Side-chain changes in a minibinder against a DUF4406 domain-containing protein

The binder covers a largely helical surface of its target, a DUF4406 domain-containing protein, where hydrophobic side chains lie among polar and charged ones beside a C-terminal loop. Every structure and effect described here is a computed prediction, with no input from binding measurements.

Target sequence: MATVKHNCTYVSGPMSGLEDFNHPAFNAKAAELRAAGEEVINPAEFDAEIGPDQSWDTYLRRDLILLAQHCNKIVLLPGWQSSIGARLELHVAEQLGMTVVYPTGETVHHRPAGAVKLAQHREVFA

Starting sequence of the 90-residue binder: DWIDEIFEQFPDEEYFLGAFIIIVIIIQATEDKEERKKELKDLMKKMKDRMSKEVKEEILEYLESPQADYLDEEFRKEVKDLIREQIKNQ

The two are predicted to dock like this:
Amino acid sequence: MATVKHNCTYVSGPMSGLEDFNHPAFNAKAAELRAAGEEVINPAEFDAEIGPDQSWDTYLRRDLILLAQHCNKIVLLPGWQSSIGARLELHVAEQLGMTVVYPTGETVHHRPAGAVKLAQHREVFA
Amino acid sequence: DWIDEIFEQFPDEEYFLGAFIIIVIIIQATEDKEERKKELKDLMKKMKDRMSKEVKEEILEYLESPQADYLDEEFRKEVKDLIREQIKNQ
């Protein structure tokens, strides 16, 4: 079986300030995506594995590293616009050329930011 | 070394800006100030070893743009100054 790099879908959305940290919404989306055959990184599943003394940087580090190591796609939950973490995750996904799926179902395919700038540079000097 | 691991996940030069962005987000969020200084020093060393002048100029352009406004202004300035120093020495 061939090892496929960056083959997972990351679930991103608001947690703080919401009932049960919005975990039911995360878990429902993950179940939906897995039923469709996708490999899913769901940060709500990892929260139970972390001890009670975790700072925000511990969660952020974990989540961004998982996104970077495994994912080629990010799926945004409703309310993502109000979440600092989700907006940072989206920014990273855009810059790394991931596919972004918005709550409406709208899907946007990105190129890595470096590829865009290099193409623009070549066009100017061609 | 987690910084090396991120760069190894994105070996093509066109991804280096994205890899840099992930790393500085994590460094800025690091609460232990001594660890944050160590991480930034390590990032600068990795950039010196891995990146062309052109890539560093691209990263500097990003840091000067509104897309980088999520970074703390003092930290953003520090990173820009360190990158300018590397470019100057090439």
């Amino acid at each position: 079986m061939a090892t496929v790099k960056h083959n997972c879908t990351y679930v991103s959305g608001p947690m703080s300030g919401l009932e049960d940290f919005n975990h039911p919404a995360f878990n429902a989306k993950a179940a939906e995506l897995r039923a469709a055959g996708e490999e899913v990184i769901n940060p709500a599943e990892f929260d139970a594995e972390i001890g009670p003394d975790q700072s925000w940087d511990t969660y952020l580090r974990r989540d961004l590293i998982l996104l970077a190591q495994h994912c080629n796609k990010i799926v945004l939950l409703p309310g993502w616009q109000s979440s600092i973490g989700a907006r940072l995750e989206l920014h990273v996904a855009e810059q790394l050329g991931m596919t972004v799926v918005y709550p409406t179902g709208e899907t946007v395919h990105h190129r890595p930011a470096g590829a865009v700038k290099l193409a623009q540079h070549r066009e100017v000097f061609a | 070394d987690w910084i090396d691991e991120i760069f190894e996940q994105f070996p093509d030069e066109e991804y280096f800006l994205g890899a840099f962005i992930i790393i500085v987000i994590i460094i800025q969020a690091t609460e232990d100030k001594e660890e944050r200084k160590k991480e930034l020093k390590d990032l600068m060393k990795k950039m010196k070893d891995r990146m062309s002048k052109e890539v560093k100029e691209e990263i500097l352009e990003y840091l000067e743009s509104p897309q980088a406004d999520y970074l703390d202004e003092e930290f953003r300035k520090e990173v820009k100054d360190l990158i300018r120093e590397q470019i100057k020495n090439q």

All changes are in the binder. Each mutant is built from and compared with the baseline, the best design so far. Because changes come in pairs, their individual roles are inferences.

(1) Ile22Arg with Tyr70Arg is predicted to be severely damaging. In the baseline, Ile22 of helix 2 rests against target Val92 and Leu96, and loop residue Tyr70 against target Leu88 and His91. The mutant has no reliable placement, plausibly because these mostly nonpolar surfaces cannot compensate for burying charge.

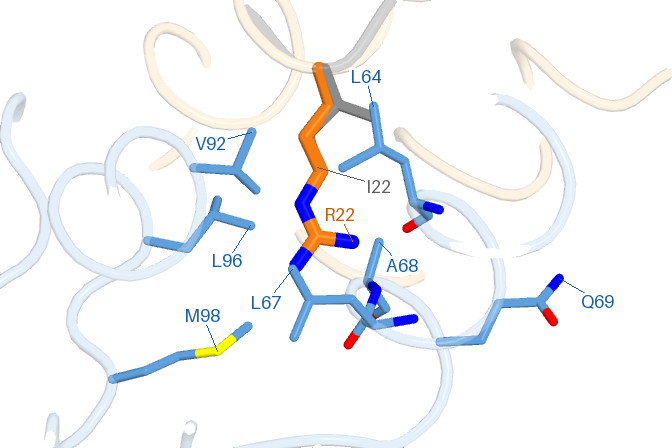
Ile22Arg overlaid on the baseline pose near target Val92 and Leu96, with the old side chain gray, the new one orange and target residues blue. These views use one predicted model apiece and draw its polar contacts as dashes; the text counts only contacts that most of the models share.

(2) With Tyr62Arg and Tyr70Phe, computed binding goes down sharply. Tyr62, in helix 4, originally lies against target His91 and hydrogen-bonds to it, while Phe70 keeps its ring and loses only a hydroxyl. The binding mode becomes uncertain, and the more drastic change at 62 is the likelier cause.

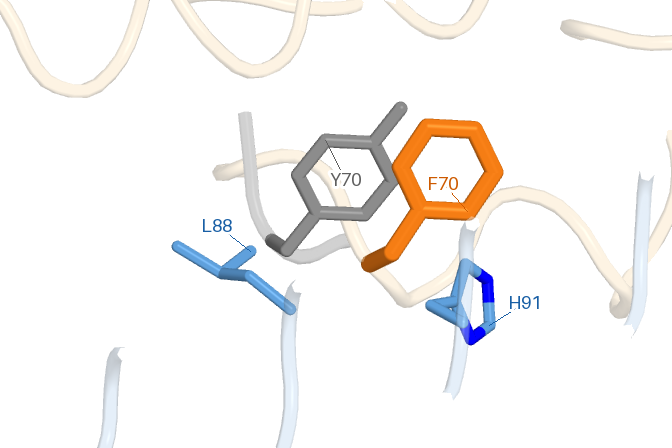
Tyr70Phe with target Leu88 and His91.

(3) Ile26Glu with Tyr70Asn is computed to be highly unfavorable. Ile26, in helix 2, covers target Arg61 and Leu64. Glutamate could in principle pair with the arginine, but no dependable complex emerges, perhaps because both changes remove nonpolar surface.

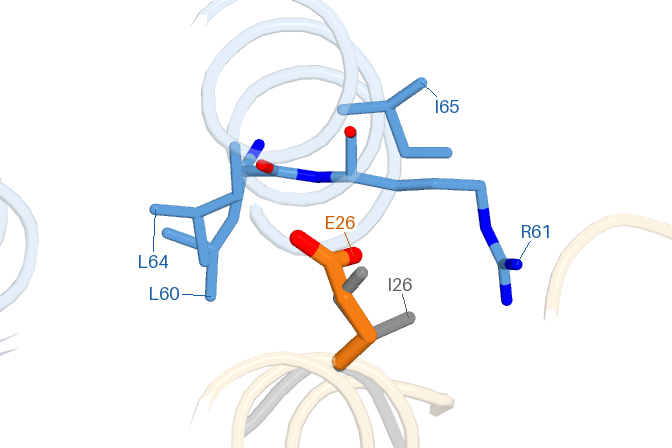
Ile26Glu overlaid on the baseline pose near target Arg61 and Leu64.

(4) The modelled interface deteriorates greatly with Ile25Leu and Glu58Lys, leaving the binder's position unresolved. Ile25, in helix 2, meets target Leu60, Leu64 and Leu88, and leucine preserves its hydrophobicity while altering its shape. Glu58, in helix 4, touches target Lys117, which a lysine may repel.

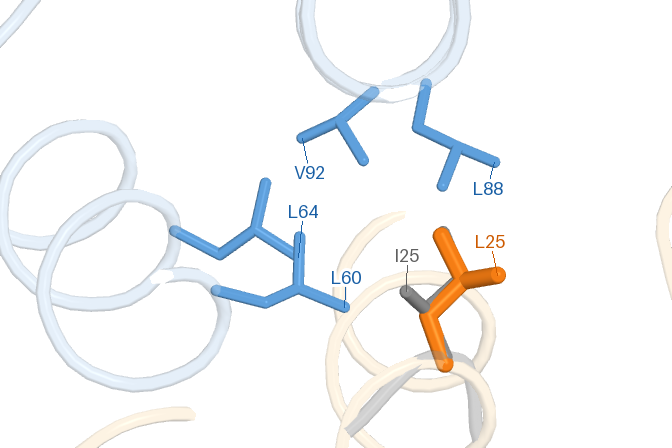
Ile25Leu overlaid on the baseline pose near target Leu60, Leu64 and Leu88.

(5) Gly18Ala and Ile21Met make computed binding go down steeply. In helix 2, Gly18 grazes target Gln95 and Leu96, and Ile21 leans on Gln95. An added methyl and a longer side chain could crowd this close approach, although the mutant's placement is too uncertain to tell.

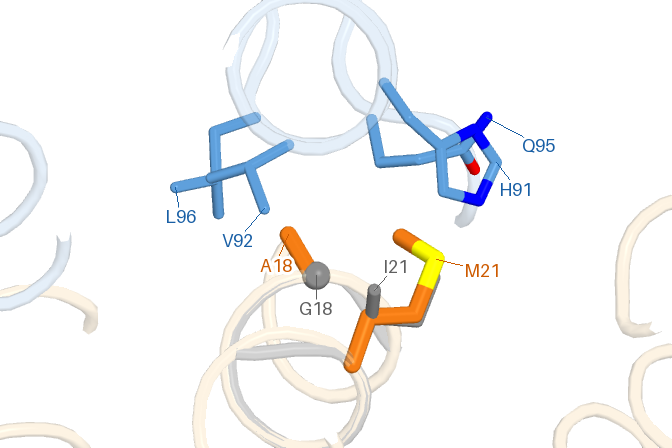
Ile21Met and Gly18Ala overlaid on the baseline pose near target Gln95 and Leu96.

(6) Gln9Ser with Ile26Trp is predicted to be damaging, and yields no trustworthy pose. Serine may be too short to reach target Gln69 from helix 1 as Gln9 does. Tryptophan may be too bulky for the space that Ile26 fills beside target Arg61 and Leu64.

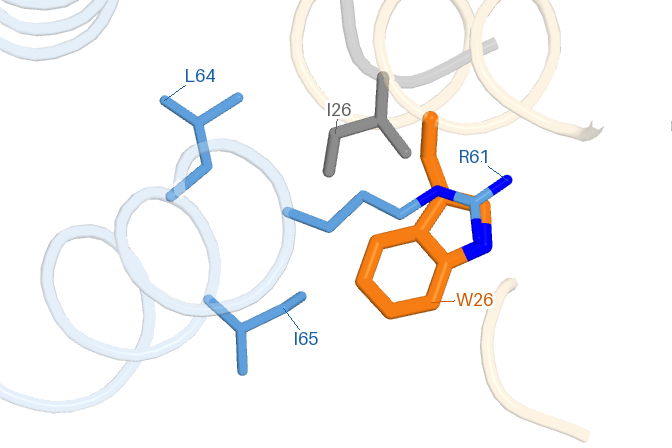
Ile26Trp with target Arg61, Leu64 and Ile65.

(7) For Gln9Tyr with Tyr62Asp, computed binding goes down by a wide margin. A rigid ring replaces the flexible glutamine beside target Gln69, and a short carboxylate replaces the ring against target His91. No convincing complex forms, consistent with a need for Tyr62.

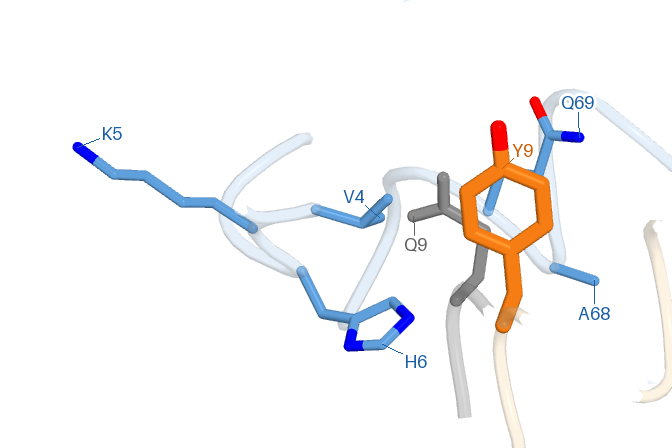
Gln9Tyr with target His6, Ala68 and Gln69.

(8) Glu39Tyr with Tyr62Trp is computed to be very unfavorable, with no settled binding mode. Tyrosine cannot form the salt bridge between Glu39, in helix 3, and target Arg61. Tryptophan keeps position 62 aromatic, but probably cannot reproduce the geometry of the hydrogen bond to target His91.

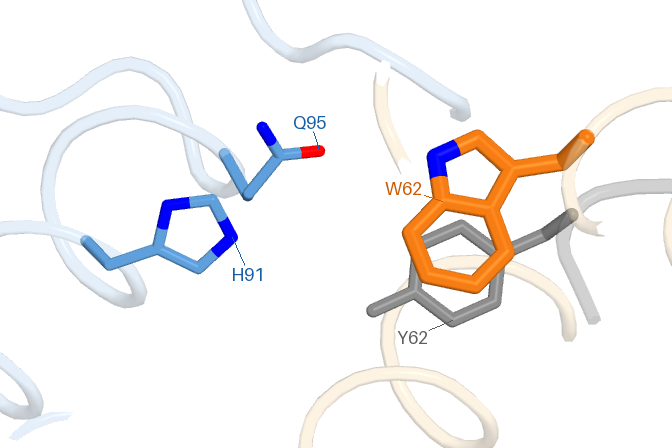
Tyr62Trp with target His91 and Gln95.

(9) With Phe10Arg and Ile21Val, the modelled interface improves greatly. Loop residue Phe10 lies against target His6, Ala68 and Leu96. Arg10 retains the His6 and Leu96 contacts and adds hydrogen bonds to the target backbone at Ala68 and Cys71. Binder Gln9 gains a backbone hydrogen bond with target His6, and the smaller Val21 still reaches target Gln95. Arginine probably suits the site because its aliphatic stem packs while its tip satisfies backbone carbonyls. Both changes enter the baseline.

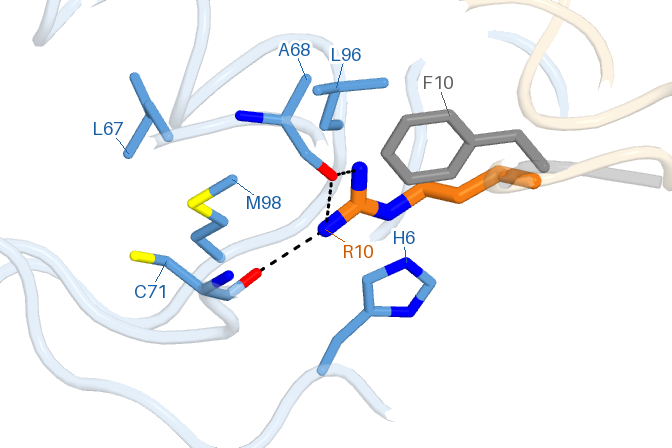
Phe10Arg with target His6, Ala68, Cys71 and Leu96.

(10) Val21Ala with Ile26Glu is predicted to be strongly damaging. Alanine offers less surface to target Gln95, and glutamate again replaces the hydrophobic cover over target Arg61 and Leu64. The pose becomes unreliable, as in mutant 3, which casts suspicion on the shared Glu26.

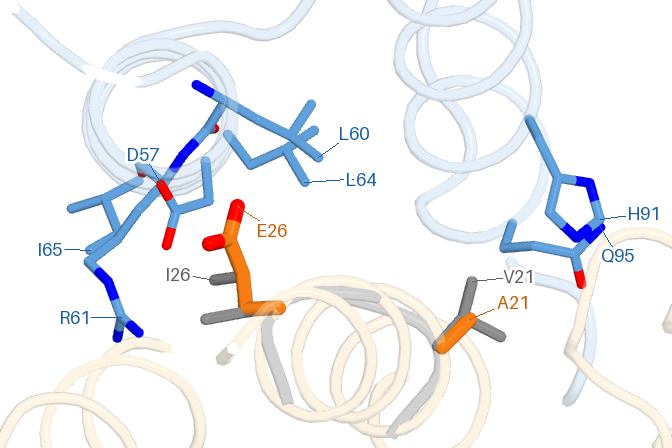
Ile26Glu and Val21Ala overlaid on the baseline pose near target Arg61, Leu64 and Gln95.

(11) Computed binding goes far down with Ile22Asp and Glu61Trp, and the binder cannot be placed with confidence. Aspartate brings charge to the site facing target Val92 and Leu96, as arginine does in mutant 1. Tryptophan also eliminates the salt bridge from binder Glu61, in helix 4, to target Lys117.

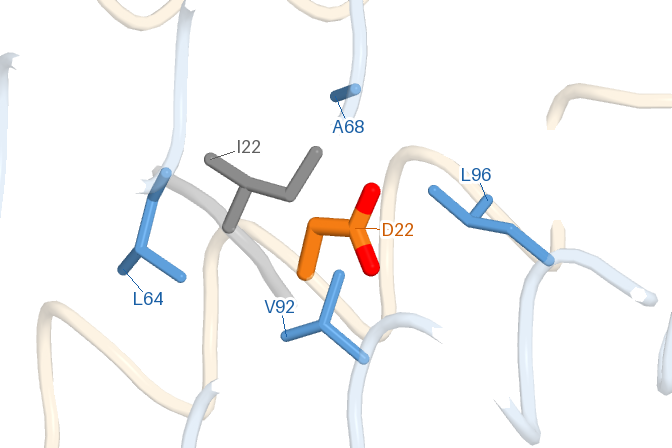
Ile22Asp with target Leu64, Ala68, Val92 and Leu96.

(12) Glu14Pro with Ala29Leu is computed to be unfavorable. In helix 2, Pro14 keeps the contact Glu14 makes with target Ala115 but loses Pro112. Ala29 only skims target Asp57 and Leu60, whereas Leu29 engages both and Arg61. Binder Trp2, Ile6 and Ile22 gain contacts, while Ile25 leaves target Leu64. The added packing does not explain the decline; proline, which lacks a backbone NH, may fit the target's C-terminal loop poorly.

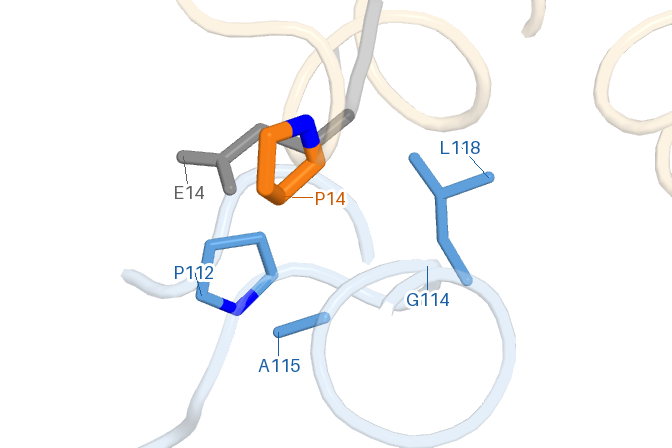
Glu14Pro with target Pro112, Gly114 and Ala115.

(13) Trp2Tyr with Gln67Glu is predicted to be advantageous. Trp2, in helix 1, hardly reaches target Arg61, whereas Tyr2 settles against target Ile65. Binder position 67, in a loop, remains marginal to target His91 and Gln95. The smaller ring's fit is the more visible explanation, though the added charge may contribute. Both changes are kept.

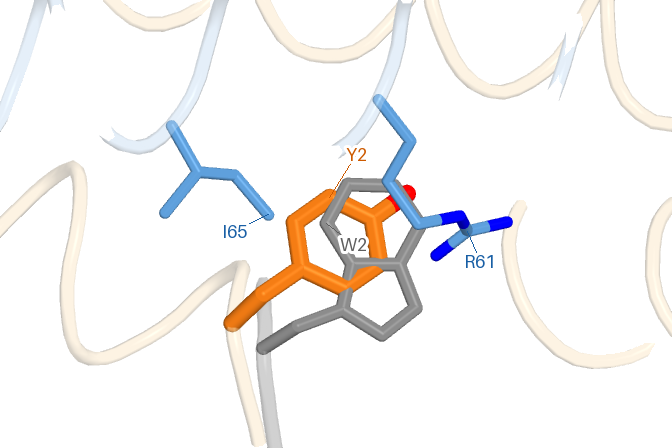
Trp2Tyr with target Arg61 and Ile65.

(14) The modelled interface deteriorates severely with Thr30Ala and Val79Thr. Loop residue Thr30 hydrogen-bonds to target Arg61, whereas alanine only brushes Arg61 and Asp57. Binder Glu14 also loses its backbone hydrogen bond to target Gly114, and Tyr15 its contact with target Leu96, despite gains at binder Ile22 and Ile26. Position 79, in helix 5, has no lasting target contact in either form, so any effect there may come through the binder's own fold.

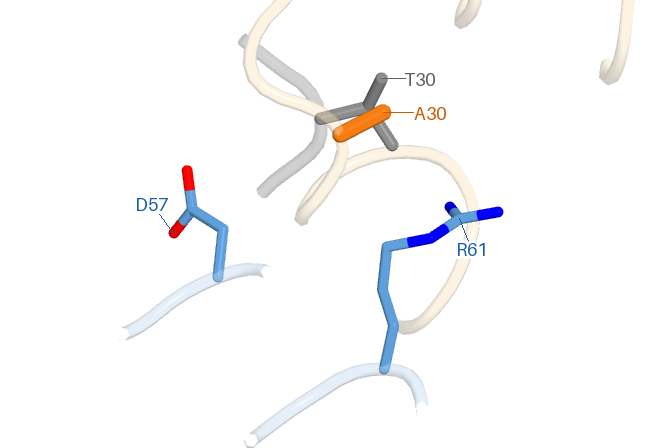
Thr30Ala with target Asp57 and Arg61.

(15) Ile25Ala with Glu58Val is predicted to be tolerated, leaving computed binding essentially unchanged. Ala25 keeps target Leu88 but gives up Leu64, while Val58 extends its contacts from target Lys117 to Leu118 and His121. Binder Tyr2 and Leu17 gain contacts, and Glu14 loses its bond to target Gly114. Gains and losses appear to cancel, and neither change is adopted.

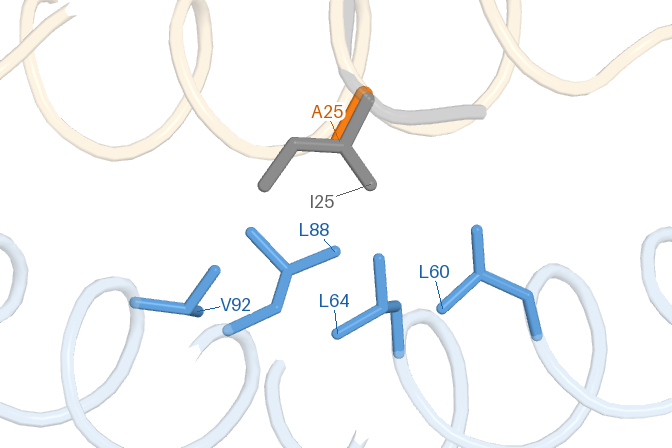
Ile25Ala with target Leu60, Leu64 and Leu88.

(16) With Ile6Thr and Ile22Ala, computed binding goes up. Ile6, in helix 1, has no persistent partner, whereas Thr6 hydrogen-bonds to target Gln69. Ala22 retains target Val92 and releases Leu96. Binder Tyr2 gains contact with target Arg61 and a backbone hydrogen bond with Gln69, while Thr30 loses its bond to Arg61, which is evidently dispensable here. Closer engagement of helix 1 plausibly accounts for the gain, and both changes are retained.

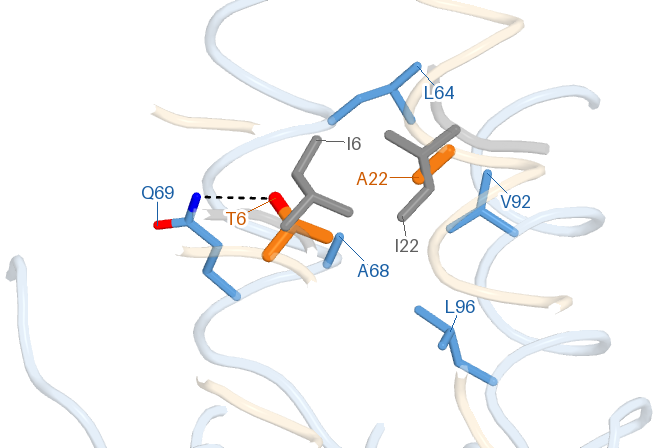
Ile22Ala and Ile6Thr with target Gln69, Val92 and Leu96.

Mutant 16 is the best design overall, combining Trp2Tyr, Ile6Thr, Phe10Arg, Ile21Val, Ile22Ala and Gln67Glu. Its interface is modelled with confidence, and its predicted binding far exceeds that of the starting design.

Final sequence: DYIDETFEQRPDEEYFLGAFVAIVIIIQATEDKEERKKELKDLMKKMKDRMSKEVKEEILEYLESPEADYLDEEFRKEVKDLIREQIKNQ

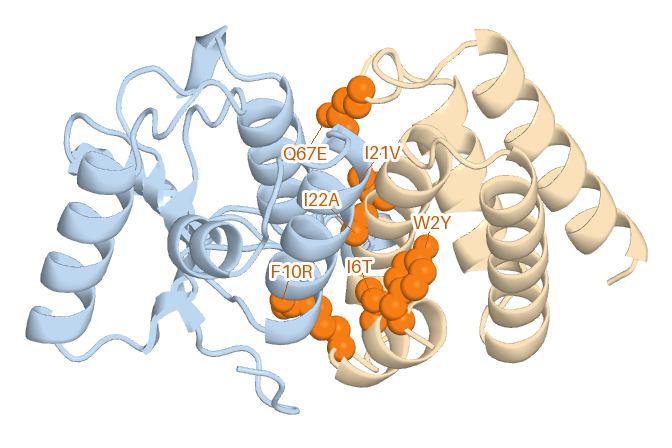
The final complex, with the target pale blue, the binder pale orange and side chains that differ from the start as orange spheres.

The predictions favor a binder that presents compact nonpolar side chains from helix 2, with Val21 against target Gln95, Ala22 against Val92, and Ile25 and Ile26 over Leu64, Leu88 and Arg61. Alanine at 25 is tolerated alongside Val58. Around this core, they favor arginine at 10 for the target backbone at Ala68 and Cys71, threonine at 6 for Gln69, and tyrosine at 2 for Ile65. The best design also keeps Tyr62 and Tyr70 against target His91, Glu14 and Tyr15 along the target's C-terminal loop, and Glu35 and Glu39 paired with target Arg61.

Subject to the ambiguity of paired changes, the predictions argue against charge at binder position 22, glutamate or tryptophan at 26, and replacement of Tyr62 or Tyr70. Single mutants also counsel caution with added bulk at 18 and 21, proline at 14, lysine at 58, and the paired loss of Thr30 and Val79.